Scientist: Which surface of the target, the ATP synthase epsilon chain from Alteromonadaceae, does this 68-residue minibinder cover?

Target: MNLDILLPNKVFAKHKNVLRVIVETLEGSYGILPNRRDCTAALAPGILTYEIESGKEIYIAIDQGIVVKKGNDVLVSVRQAIQGIGLSQLREAIKAEFLTLDEKQQEIRFAMDKLESSFLQRLTEFSTGAR

Starting design: NLTEEEILLLYASEMVERWKAAFFFVINPEERPKVEEAFEDFQEKVAKAKSPEKIEELVDEFFEKIEQ

Structure prediction before any mutation:
């Protein structure tokens, strides 16, 4: 699979020959494999894991965003991403930078997360119905 | 210390950018001009929105435009 990880203003990472991608969605942990159906999902703040053909696993801390699989191509578009040397440091970065919200920010985020889920459902319907 | 309106605009602007990226990732090339036009209009209106409810209305208008 081809994996592209995007931030709003730049390409964070691009990788070819990815064997699997593991993400944290709003509905739980999800694995993306070459032979699975196309999908679109909203991502929760968490660890993205991808495995390359050497068997090496790569970890990226991500903030909220989306993942789209279309055939052999996977797009991950997120608010922020951090790639560190240790998994424990990535988990701390998620707590410190992605999960710390005041009460008003949480209310706005909750409302916007619901809109994003609805948008992604309609995108899926458009992409499967309009082709 | 951001105001409620500034927080809304920050989240909304970032969400629209990734929605646009997702859309152009999945659509066929012949759909692109129509979807690009619809996204330009949508982004301009979202930049002026003052509530999540207004953005929901704009999302409905966006999909009505591209589904014609």
């Amino acid at each position: 699979m081809n994996l592209d990880i995007l931030l709003p203003n730049k390409v964070f990472a691009k990788h070819k020959n990815v064997l699997r991608v593991i993400v944290e969605t709003l509905e739980g942990s999800y694995g993306i494999l070459p032979n699975r159906r196309d999908c679109t999902a909203a991502l929760a703040p968490g660890i993205l894991t991808y495995e390359i053909e050497s068997g090496k696993e790569i970890y990226i801390a991500i903030d909220q965003g989306i993942v789209v699989k279309k055939g052999n191509d996977v797009l991950v578009s997120v608010r922020q991403a951090i790639q560190g040397i240790g998994l424990s440091q990535l988990r701390e970065a998620i707590k410190a930078e992605f999960l710390t919200l005041d009460e008003k920010q949480q209310e706005i985020r909750f409302a916007m997360d619901k809109l994003e889920s609805s948008f992604l459902q309609r995108l899926t319907e458009f992409s499967t119905g309009a082709r | 210390n951001l105001t409620e309106e500034e927080i809304l605009l920050l989240y909304a602007s970032e969400m629209v950018e990734r929605w646009k990226a997702a859309f152009f990732f999945v659509i066929n090339p012949e759909e692109r001009p129509k979807v690009e036009e619809a996204f330009e209009d949508f982004q301009e209106k979202v930049a002026k929105a003052k509530s999540p409810e207004k953005i929901e209305e704009l999302v409905d208008e966006f999909f009505e435009k591209i589904e014609q």

Colleague: A long helix, roughly Lys104 to Ser127, and neighbouring strands. The binder's first helix lies against both, while its third meets only the helix. All structures and binding changes here are computed, not measured.

Scientist: Quick sanity check on W19A: gain, loss, or wash?

Colleague: A predicted loss. The binder's first-helix Trp19 hydrogen-bonds to the target's Glu116 and rests against Phe119. Alanine keeps only the Phe119 contact, probably leaving a gap.

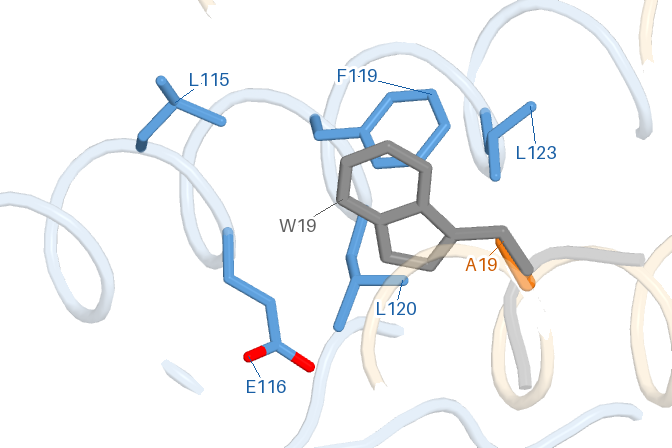
W19A near Glu116 and Phe119, with the old side chain gray, the new one orange and target residues blue. Here and below, any dashes link polar atoms that lie close in one sampled model; the text follows the consensus of the predictions, so the two can differ.

Scientist: How does E14Y alter recognition of the target?

Colleague: Predicted recognition worsens. The binder's Glu14, on the same helix, forms a salt bridge with the target's Arg79. Tyrosine touches Pro8 instead, which apparently cannot replace the charge pairing.

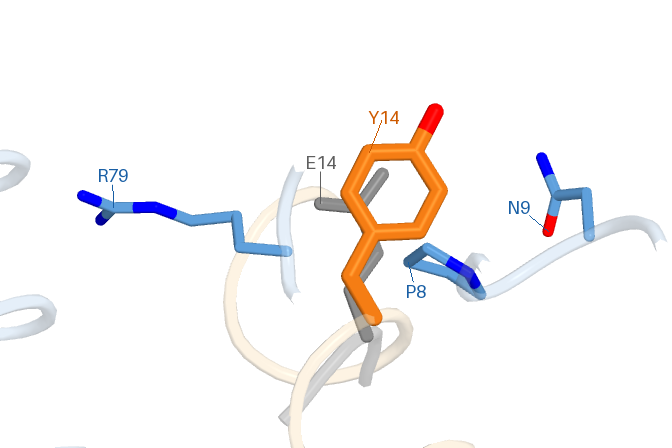
E14Y beside the target's Pro8, Asn9 and Arg79.

Scientist: Does F25N improve binding?

Colleague: No, predicted binding is far worse. The binder's Phe25, late in the first helix, covers the target's Val68, Lys70, Asp73, Val74 and Leu75. The asparagine variant cannot be placed reliably; a small polar group presumably suits this largely greasy patch poorly.

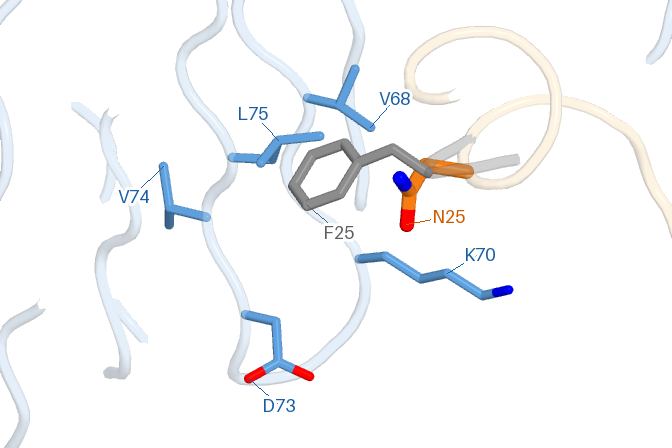
F25N with the target's Val68, Lys70 and Leu75.

Scientist: Is R18F a gain, a loss, or a wash?

Colleague: A modelled loss. The binder's Arg18, midway along the first helix, touches the target's Gly65, Ile66 and Ser77 and pairs with Glu116. With phenylalanine the binding arrangement is uncertain, so contacts cannot settle why.

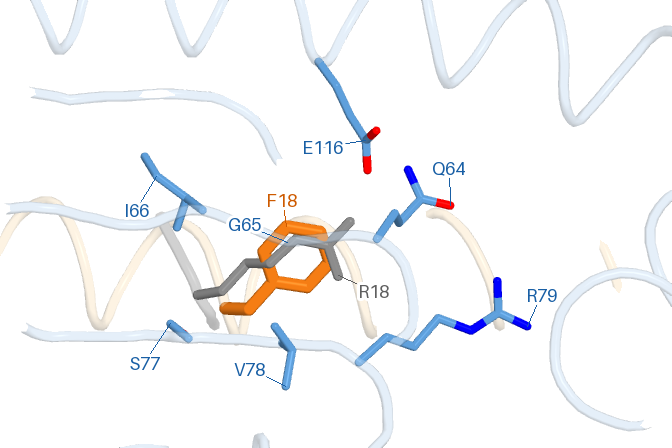
R18F among the target's Ile66, Ser77 and Glu116.

Scientist: What does E14L do to recognition?

Colleague: It worsens in the prediction, with no dependable placement of the binder. Like tyrosine, leucine cannot form a salt bridge with the target's Arg79, the likely shared cause.

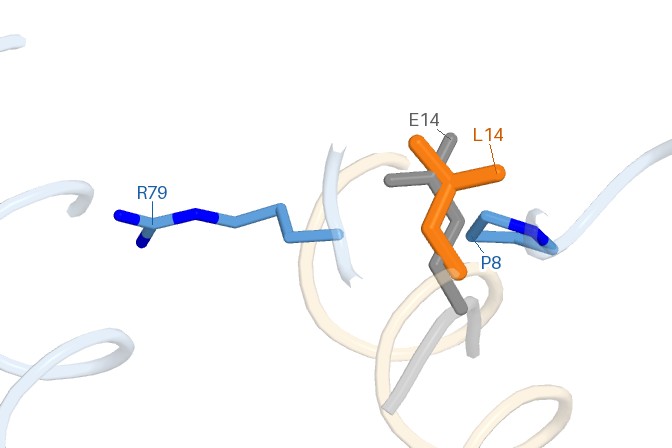
E14L near the target's Pro8 and Arg79.

Scientist: Does R18I help binding?

Colleague: Yes, predicted binding improves, and this becomes the working design. Isoleucine gives up the salt bridge to the target's Glu116 but nestles against Ile66, Ser77, Val78 and Arg79, with a backbone hydrogen bond to Ser77. Since phenylalanine lost ground, compact branching may matter more than greasiness alone.

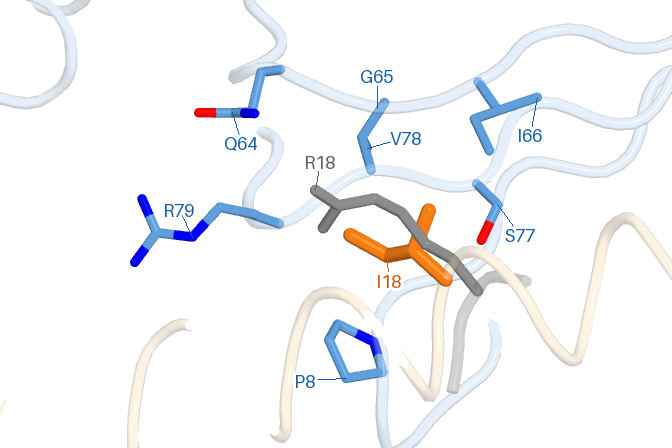
R18I beside the target's Ile66, Ser77, Val78 and Arg79.

Scientist: Quick check on F62I: gain, loss, or wash?

Colleague: A computed loss. Both residues touch the target's Phe119 from the binder's third helix. Perhaps a ring fits better, as contacts shift nearby: the binder's Ile18 leaves the target's Ile66, and Trp19 leaves Leu115.

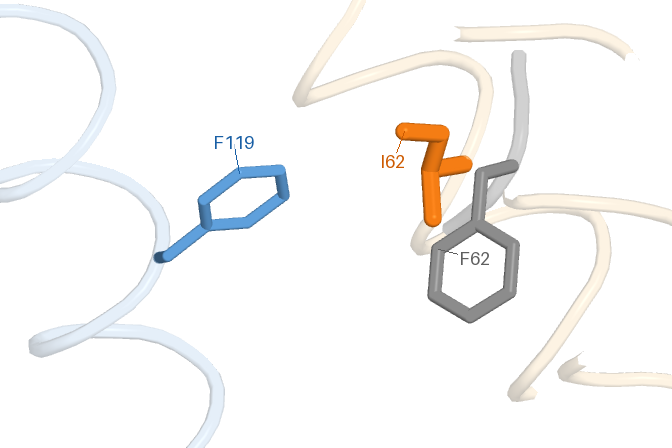
F62I next to the target's Phe119.

Scientist: How does E4F change recognition?

Colleague: Predicted recognition improves, so the working design takes it. The binder's Glu4, early in the first helix, originally paired with the target's Lys104 but by now sits near the like-charged Glu107. Phenylalanine lies against Glu107 and Ile108, plausibly trading repulsion for nonpolar contact.

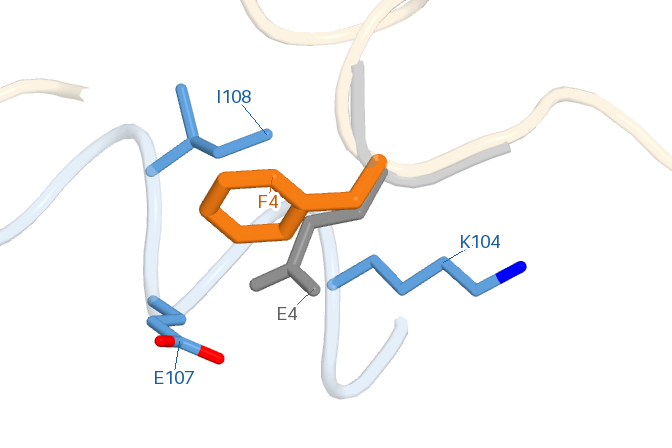
E4F with the target's Lys104, Glu107 and Ile108.

Scientist: Does F4M improve binding?

Colleague: No, it's predicted to be roughly neutral, and Phe4 stays. Methionine touches the target's Glu107 and Ile108 too, plus Lys104, suggesting that a sizeable nonpolar group suffices.

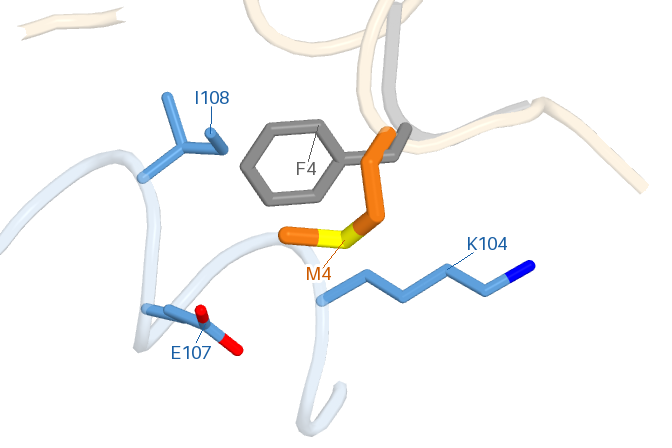
F4M with the target's Lys104, Glu107 and Ile108.

Scientist: And L2A: gain, loss, or wash?

Colleague: A predicted wash, so Leu2 remains. This binder loop residue hydrogen-bonds to the target's Lys104 through its backbone, which alanine does equally.

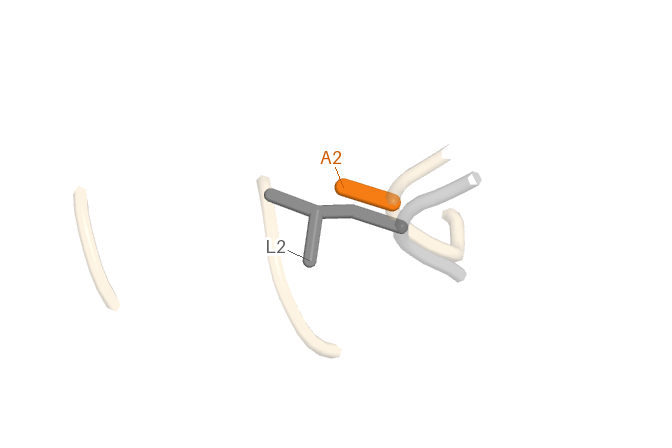
L2A, with no target residue close enough to draw.

Scientist: How do F24L and I27A together affect recognition?

Colleague: Modelled recognition improves, and both join the working design. Binder position 24, in the first helix, makes no lasting target contact either way, while loop position 27 touches the target's Phe126 before and after. Elsewhere, the binder's Phe4 gains the target's Lys104, and Met15 shifts from Gln64 and Arg79 to Leu115. The binder may settle differently, but neither substitution can be credited alone.

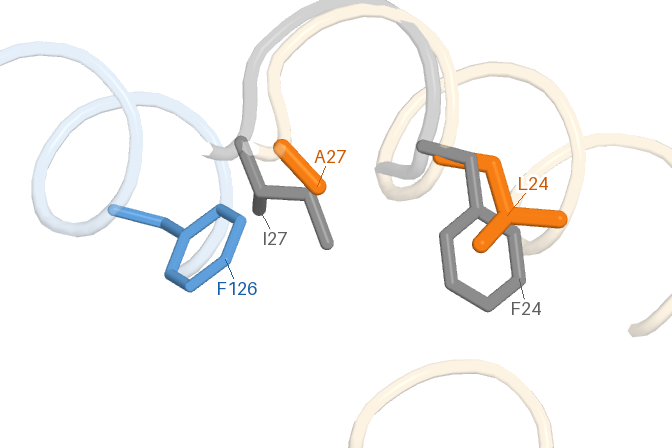
F24L and I27A, with the target's Phe126.

Scientist: Does E5R strengthen binding?

Colleague: No, predicted binding is far worse. Neither glutamate nor arginine at this first-helix position keeps in touch with the target, so contacts don't explain it.

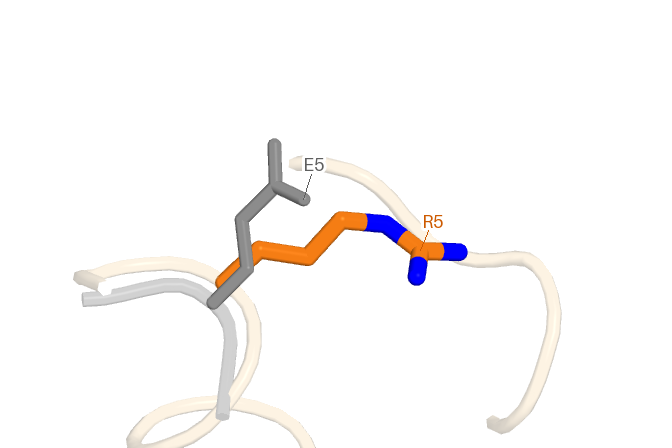
E5R, with no target residue close enough to draw.

Scientist: What about W19A on the current working design: gain, loss, or wash?

Colleague: A predicted loss again. The binder's Trp19 now spans the target's Ile66, Glu116, Phe119, Leu120 and Leu123, while alanine reaches only Phe119. The ring's bulk seems to link the target's helix and strands.

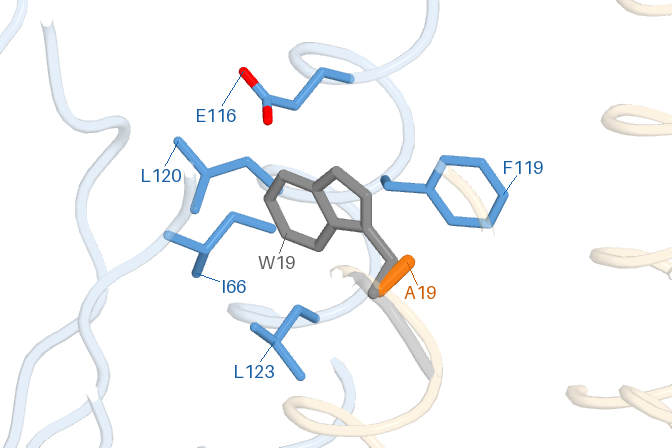
W19A among the target's Ile66, Glu116, Phe119, Leu120 and Leu123.

Scientist: How does Y11R combined with W19A alter recognition?

Colleague: It is expected to worsen. The binder's first-helix Tyr11 lies against the target's Arg79, Gln105, Ile108 and Arg109. Arginine trades Gln105 and Arg109 for Met112 and brings like charge near Arg79. Ala19 again keeps only Phe119, and since W19A hurts alone, arginine needn't be to blame.

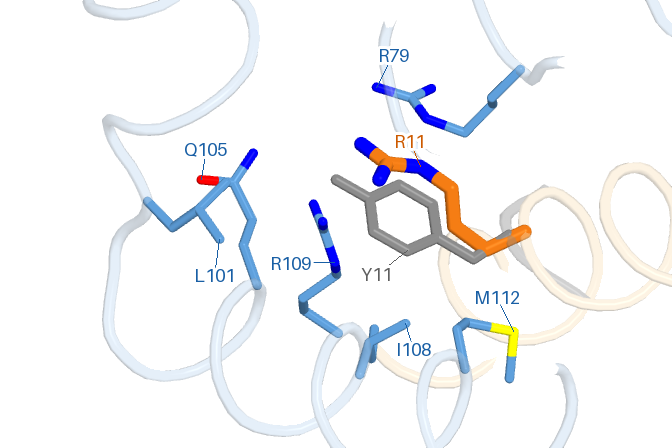
Y11R near the target's Arg79, Ile108 and Met112.

Scientist: Does Y11R with F63L improve binding?

Colleague: No, it's roughly neutral in the prediction, and neither is kept. The binder's Arg11 still nears the target's Arg79 but hydrogen-bonds to Gln64. On the third helix, Leu63 retains phenylalanine's contacts with the target's Ser118, Phe119 and Arg122, adding a backbone hydrogen bond to Arg122. Both may be tolerated, or their effects may cancel.

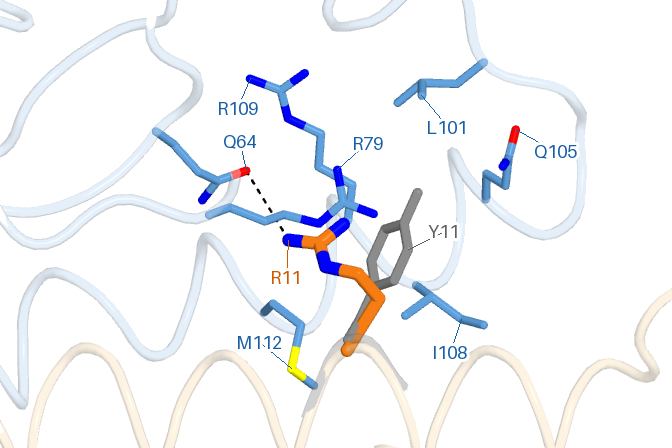
Y11R near the target's Gln64, Arg79 and Ile108.

Scientist: I7L plus I55L: gain, loss, or wash?

Colleague: A computed wash, leaving the working design unchanged. Binder position 7, in the first helix, still meets the target's Lys104, Gln105 and Ile108, while third-helix position 55 moves from Met112 to Leu115. Similar nonpolar side chains probably offer similar cover.

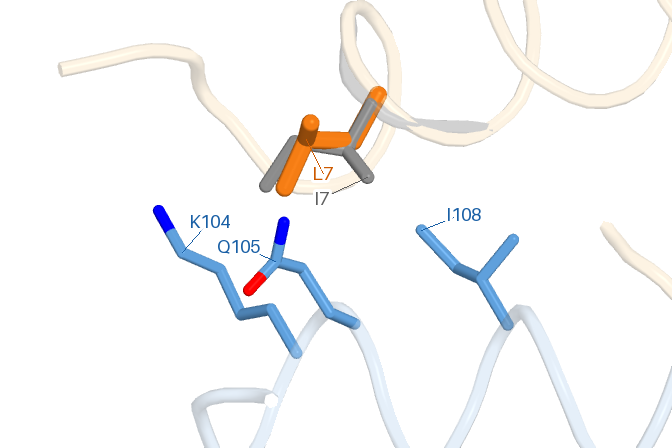
I7L beside the target's Lys104, Gln105 and Ile108.

Scientist: How does E14K affect recognition?

Colleague: Predicted recognition is far worse. The binder's Glu14 touches the target's Pro8 and pairs with Arg79, whereas lysine hardly reaches either. Repulsion from Arg79 could explain why reversing the charge appears costlier than removing it.

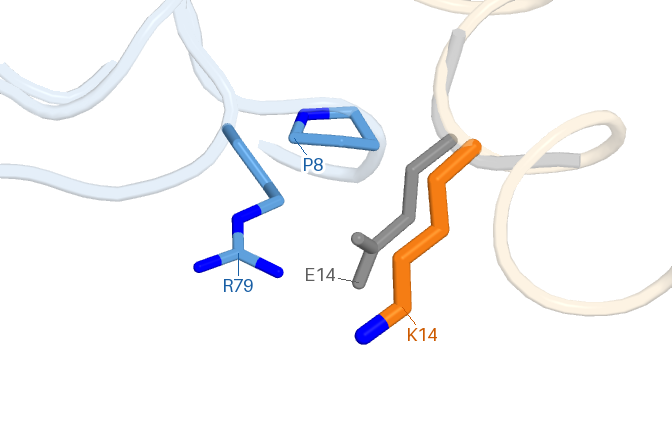
E14K near the target's Pro8 and Arg79.

Scientist: Which design comes out best overall?

Colleague: The one carrying E4F, R18I, F24L and I27A. Its predicted binding is far better than the starting design's, with a confidently modelled interface.

Final design: NLTFEEILLLYASEMVEIWKAAFLFVANPEERPKVEEAFEDFQEKVAKAKSPEKIEELVDEFFEKIEQ

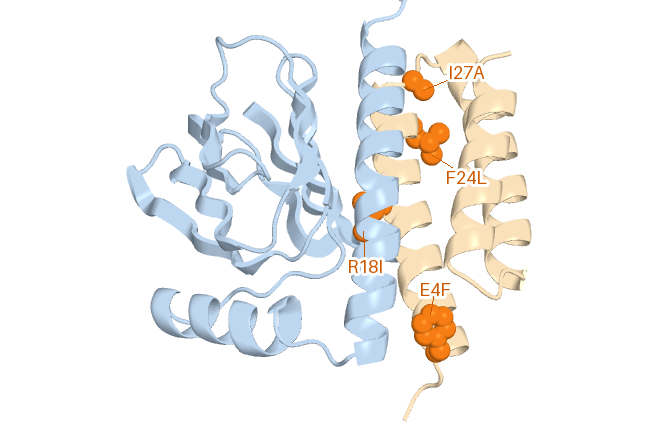
The final complex, with the target pale blue, the binder pale orange and substituted side chains as orange spheres.

Scientist: So what does this target want from a binder?

Colleague: The predictions favor broad nonpolar cover with a well-placed acid. On the binder, that means phenylalanine or methionine at 4 against the target's Glu107 and Ile108, glutamate at 14 facing Arg79, and compact isoleucine at 18 on the strand around Ser77. They also favor aromatic bulk: Trp19 and Phe62 at the target's Phe119, and Phe25 over Val68 and Leu75. Leu24 and Ala27 are supported only as a pair.

The changes to avoid, by these predictions, are removing or reversing the charge at binder position 14, putting phenylalanine at 18, shrinking 19, 25 or 62, and placing arginine at 5, even though that position makes no lasting contact with the target.